The target is a peptide-methionine (S)-S-oxide reductase from Chlamydomonadales: MPEASFAKLPGVVKTRVGYTGGSRPNPTYESVCAGDGHTEAMRVWFDPAIISYEDLLKQFFREHDPTQKSKCQYKSAVWYHSEAQRTALAAVMKELEGKYRVRLATTVDPAGDWWDAEEYHQKYIEKSMMRRGSAGWW

The starting design is a 76-residue minibinder: DEEDEDEELSEEEQEFMKRMIRRQAEELEEAAARLGAREPKGELIIPLGRLTPRQFRAIMAILQRLFLALLRAAAQ

Structure prediction before any mutation:
Amino acid sequence: MPEASFAKLPGVVKTRVGYTGGSRPNPTYESVCAGDGHTEAMRVWFDPAIISYEDLLKQFFREHDPTQKSKCQYKSAVWYHSEAQRTALAAVMKELEGKYRVRLATTVDPAGDWWDAEEYHQKYIEKSMMRRGSAGWW
Amino acid sequence: DEEDEDEELSEEEQEFMKRMIRRQAEELEEAAARLGAREPKGELIIPLGRLTPRQFRAIMAILQRLFLALLRAAAQ
């Protein structure tokens, strides 16, 4: 494991698409769509030294507009992995609720088991899109 | 209303939004790999099920902020 050769680089960002929030093992895209209790989600790993968890949460809430809750149809949600994350999330939500004098509709739950989505959900590059560039010339 | 209209987006529109998110995420990961390899300590999990346009923009904005933060850190 040559991590020492990479130790000087800036932070690492990684993403995975998967399923969480339910209790059944081995969810699939189809079972989640059929309502097995899991939610499709994106897990984003980032370096908090280059951008804070709080800043990302504020960006999420700003665009999402959680005070515009569709009262009954959609819920905004955030899952946390640690007490530190829970504390930061609560502080950001409290700050926003105070600033706008509203109650956020966002649900906050501890992260449960995580299941990676199928490989084709993880990657963008579509073979049909990549074949276009070389027709006729090469 | 917008909320009801967003919930009625076609499967094709949903797939398009998710493909754009995956494209942006892949570009971010490639940039991060080229620029950094520290073990990340921060983690965020957000919903990616059926998306409204606002939820789509929120996710894209997060990915863009991370991308810009990486570029800024690399420039120092």

The site centres on the target's strands around E40 to F46 and S76 to W79. The binder's single strand hydrogen-bonds to both through its backbone. Its first helix lies across target V13 to T15 and reaches Y124, while its second runs along target I50, L56, F60 and H64. All the structures and binding outcomes here come from computation, and none has been measured.

The binder with E29R is expected to bind less avidly than the starting design, our first baseline. In helix 1, E29 rests against target K14 and T15 and hydrogen-bonds to both the backbone and side chain of T15. With arginine, the binder cannot be placed reliably. The likely problem is trading a hydrogen-bond acceptor for a positive charge beside a lysine.

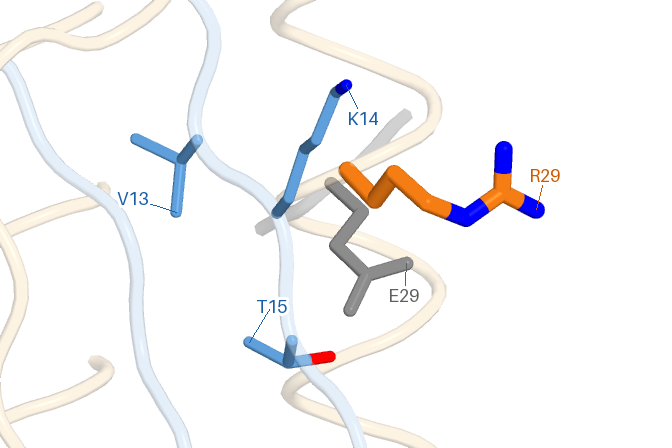
E29R beside target V13, K14 and T15, with the old side chain gray, the new one orange and target residues blue. Dashes in these pictures mark polar contacts in a single prediction; only those that persist from model to model count as bonds in the text.

The P47A variant's predicted affinity drops sharply. This strand proline sits against target A77 and W79, and the alanine version has no convincing bound arrangement. The ring probably supplies both nonpolar surface and a restrained backbone, which a methyl group cannot replace.

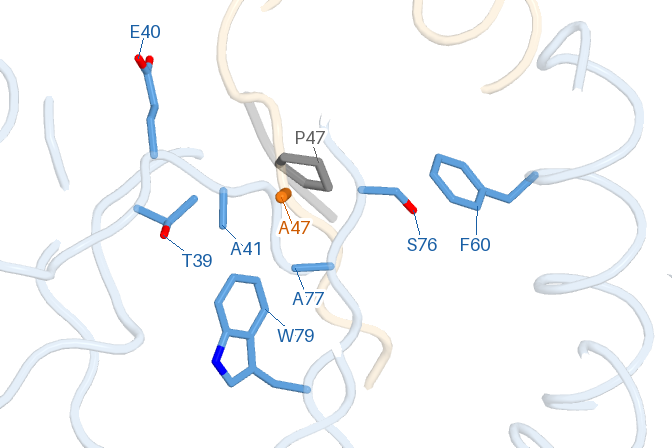
P47A among target F60, A77 and W79.

As a variant of the baseline, A58Y is a weaker binder in the model. The helix 2 alanine fits against target F60, E63 and H64. Tyrosine loses H64, and other contacts go too, including binder I46 with target F60 and binder Q55 with target H64. That suggests the ring is too bulky and disturbs the surrounding fit.

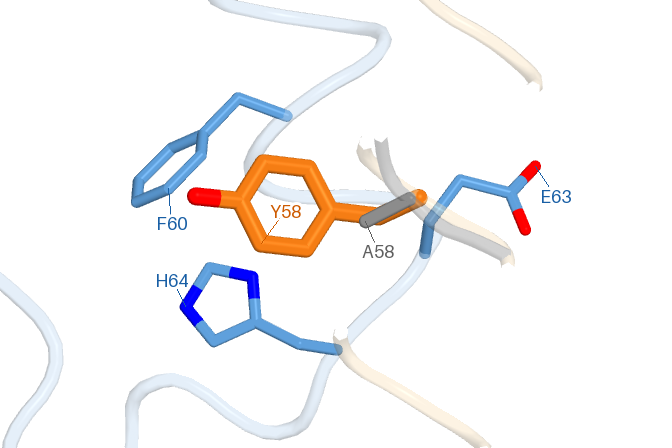
A58Y facing target F60, E63 and H64.

Checked in silico, E26L looks like a wash. The helix 1 glutamate hydrogen-bonds to the backbone of target Y124, whereas leucine finds no lasting partner. Binder I45 and I46 also lose touch with target R43 and F60, respectively, at no evident cost. The baseline keeps E26.

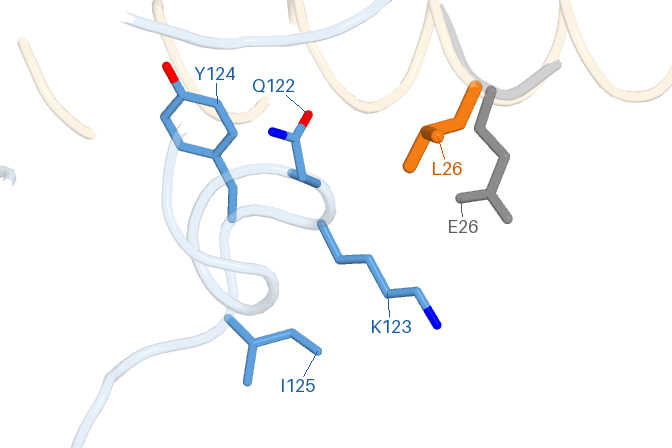
E26L near target Q122, K123 and Y124.

In simulations of the complex, E26Y is predicted to bind about as favorably as the baseline. Tyrosine also gives up the bond to target Y124 without settling against anything else, and it is not kept. Since two different replacements are tolerated, that hydrogen bond probably contributes little.

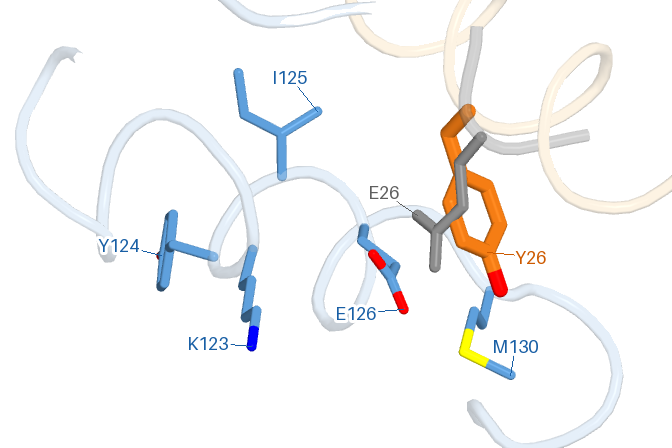
E26Y near target K123, Y124 and I125.

Taken alone, P40A is predicted to bind more tightly than the baseline. In the loop leading into the binder's strand, proline touches target V12, W45 and F46. Alanine keeps these and adds target G11. Elsewhere, binder R54 gains target H64, while binder R38 loses its salt bridge to target D47. A less constrained backbone may let the loop settle closer. P40A is carried forward.

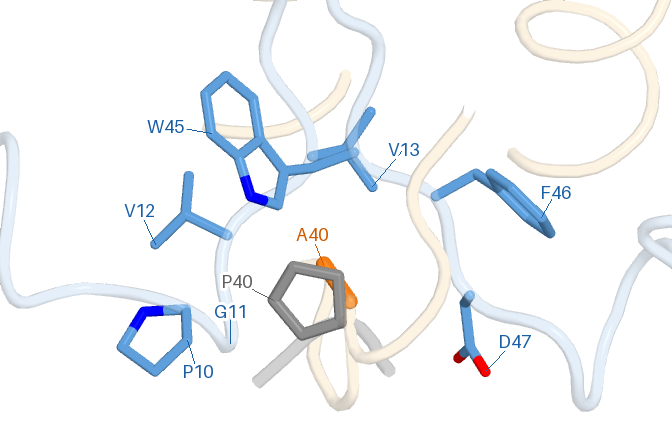
P40A against target G11, V12, W45 and F46.

Adding A37M gives a binder expected to hold the target less avidly than this new baseline. The loop alanine only grazes target G11, while methionine contacts both G11 and I50, and binder R38 gains a backbone hydrogen bond to target G11. These added contacts do not explain the decline. A37 stays.

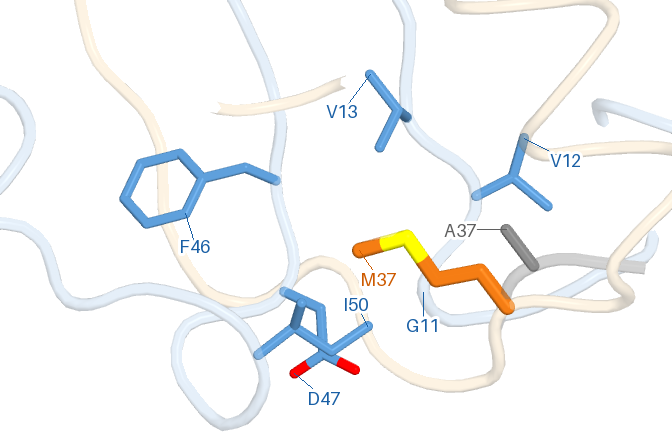
A37M near target G11 and I50.

The I45T variant's computed affinity increases. The strand isoleucine lies against target R43, W79, H81 and W114. Threonine covers less of that surface, but keeps the packing and backbone pairing with target W79 and adds a hydrogen bond to target H81. It is still beta-branched, which suits a strand, and its hydroxyl plausibly matches this partly polar patch better. I45T joins the baseline.

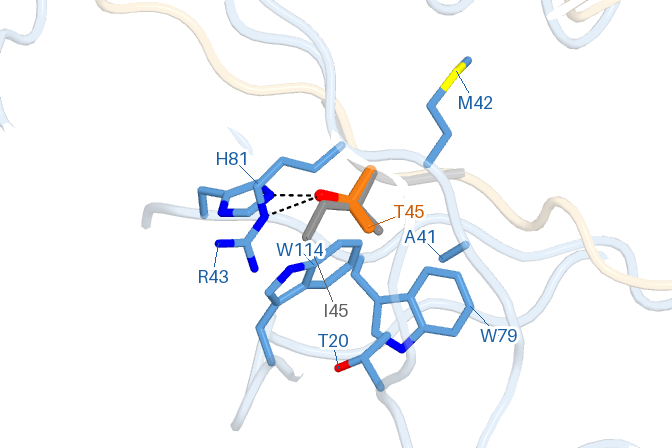
I45T among target R43, W79, H81 and W114.

As a variant of the P40A/I45T baseline, P47L is a weaker predicted binder. Leucine retains target A77 and W79, reaches T39 and K75, and makes a backbone hydrogen bond to A77. Meanwhile, helix 1 loses contacts along target Q122 to Y124. Leucine may replace some of the nonpolar bulk that alanine lacks, but without proline's shape it seems to shift the binder.

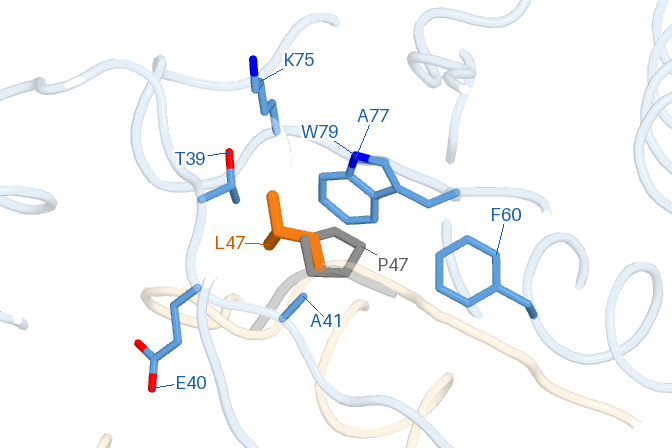
P47L among target T39, K75, A77 and W79.

Run in silico, G42E comes out about even. Glutamate preserves the strand's backbone bond to target F46, adds packing with target F46 and P48, and hydrogen-bonds to target Q85. Binder E26 loses its packing with target Y124. There appears to be room for a side chain at position 42 but no net benefit, so glycine stays.

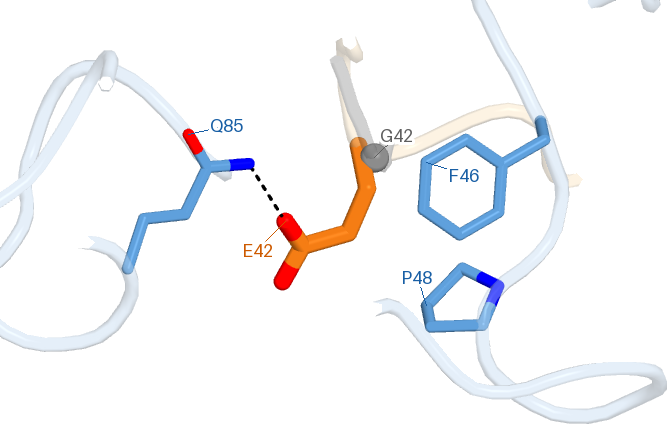
G42E beside target F46, P48 and Q85.

In the simulated complex, G49Y is predicted to bind less favorably than the baseline. This loop position keeps its backbone bond to target E40, but the ring adds no contact of its own, and binder R23 and E26 lose contacts around target K123 and Y124. Glycine may allow a turn that is harder to make with tyrosine.

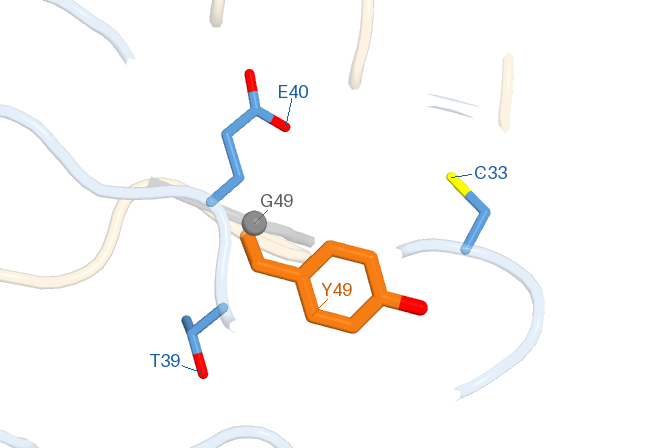
G49Y near target C33, T39 and E40.

On its own, L48Q is predicted to bind far less tightly than the baseline. Just past the strand, leucine nestles against target V17, E40, A41 and M42, with a backbone bond to E40. The glutamine variant yields no trustworthy complex. Burying an amide on this largely nonpolar patch probably costs hydration with little in return.

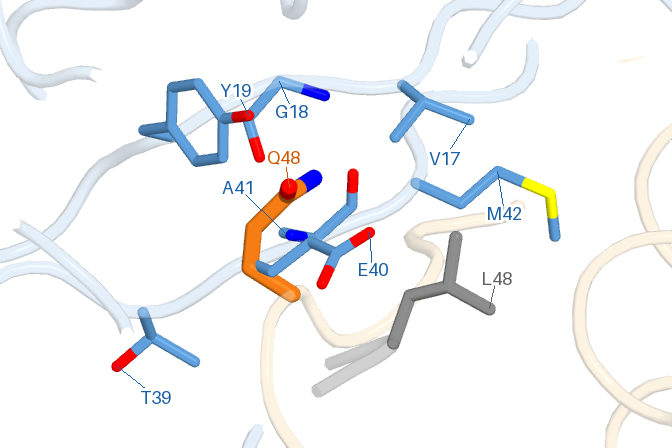
L48Q laid onto the earlier design's pose, beside target V17, E40, A41 and M42.

The binder with A25M is expected to bind more avidly than the baseline. From helix 1, alanine reaches only target T15, whereas methionine extends across T15, R16, V17 and M42. Binder I46 and I59 also gain contact with target M42, although binder I21 loses it and binder R22 lets go of target H121. The flexible side chain seems to fill out a hydrophobic cluster around target M42. The baseline becomes A25M/P40A/I45T.

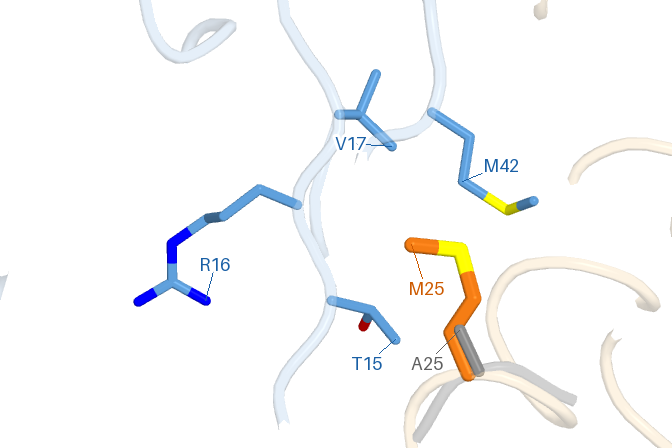
A25M against target T15, R16, V17 and M42.

The Q55N variant's modelled affinity decreases. In helix 2, glutamine leans on target H64 and hydrogen-bonds to the backbone of target Y74 and K75. Asparagine merely brushes Y74. It has the same amide but is one methylene shorter, so reach is the likely issue.

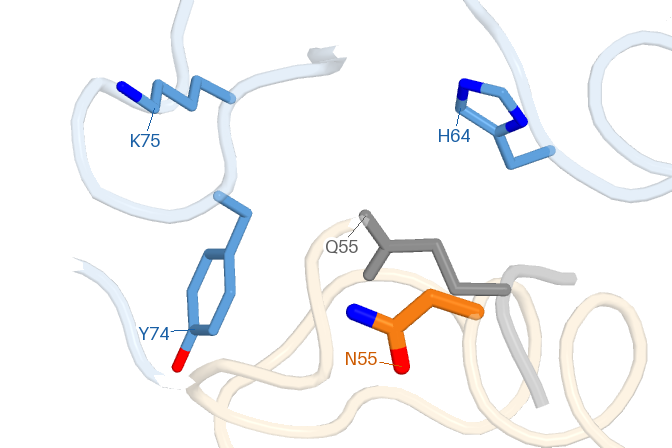
Q55N facing target H64, Y74 and K75.

As a variant of the baseline, I46Q is a much weaker predicted binder. The strand isoleucine pairs with the backbone of target M42 and contacts both M42 and F60. With glutamine, the model finds no dependable binding mode. As at binder position 48, a polar amide appears to be a poor substitute for a branched hydrocarbon.

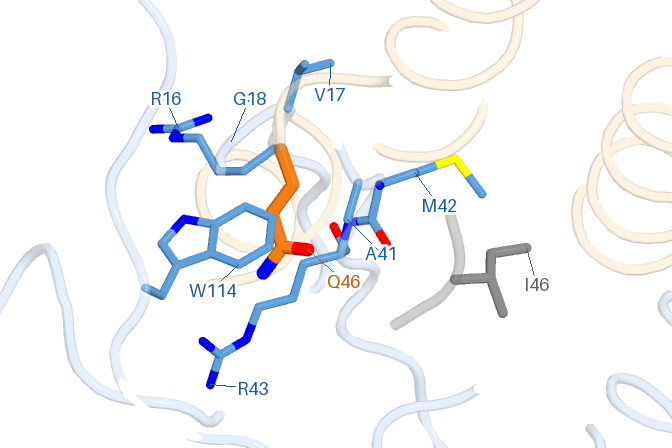
I46Q laid onto the earlier design's pose, near target A41, M42 and R43.

Checked in silico, P47S looks like a major downgrade. In this baseline, proline touches target F60, K75, A77 and W79. Serine hydrogen-bonds to the backbone of target K75 and A77 but leaves both aromatic rings. Binder K18 also loses its salt bridge to target E40, and binder M25 slips off target M42. Together with alanine and leucine, this suggests that proline's rigid nonpolar ring is worth more here than extra hydrogen bonds.

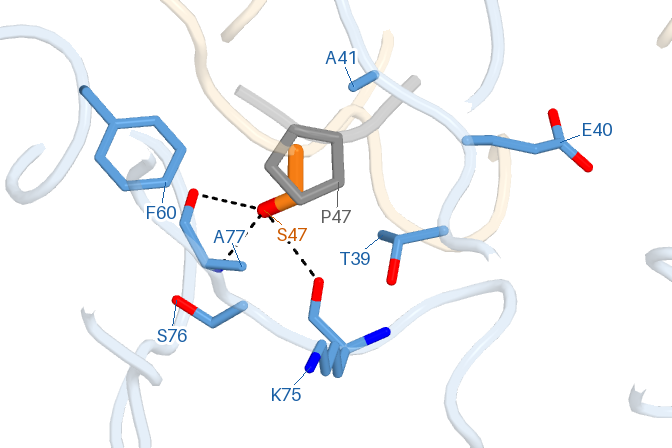
P47S among target F60, K75, S76 and A77.

In simulations, T52Q is predicted to bind about as favorably as the baseline. The loop threonine rests on target Y74, while glutamine makes no persistent contact. That interaction looks dispensable, but the change offers no advantage and is not kept.

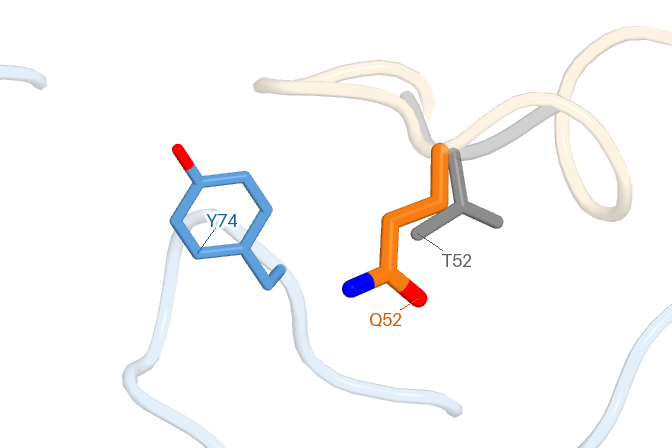
T52Q beside target Y74.

The best design overall is A25M/P40A/I45T, which has a confidently modelled interface and is predicted to bind far better than the start: DEEDEDEELSEEEQEFMKRMIRRQMEELEEAAARLGAREAKGELTIPLGRLTPRQFRAIMAILQRLFLALLRAAAQ

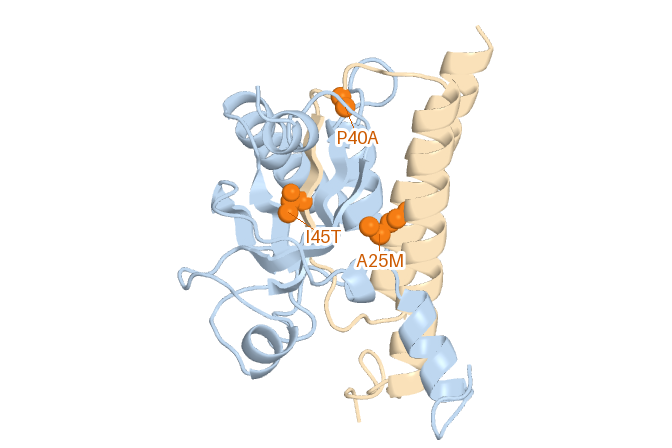
The final complex, with the target pale blue, the binder pale orange and the A25M/P40A/I45T side chains as orange spheres.

For this target, the predictions favor a binder whose residues 41 to 48 pair through their backbone with target E40, M42, V44, F46 and W79. On the binder, that stretch wants hydrophobic side chains at 46 and 48, proline at 47, and threonine at 45 to meet target H81, with alanine preferred over proline at 40. Helix 1 does best with a long nonpolar side chain at 25 reaching target V17 and M42, and glutamate at 29 bonding to target T15. Helix 2 favors a small residue at 58 and the full reach of glutamine at 55.

The predictions argue against polar amides at binder 46 and 48, replacing P47, reversing the charge at 29, and adding bulk at 37, 49 or 58. Binder positions 26, 42 and 52 tolerate the changes tried. Extra contacts alone are a poor guide to predicted binding, so check what a new side chain displaces as well as what it touches.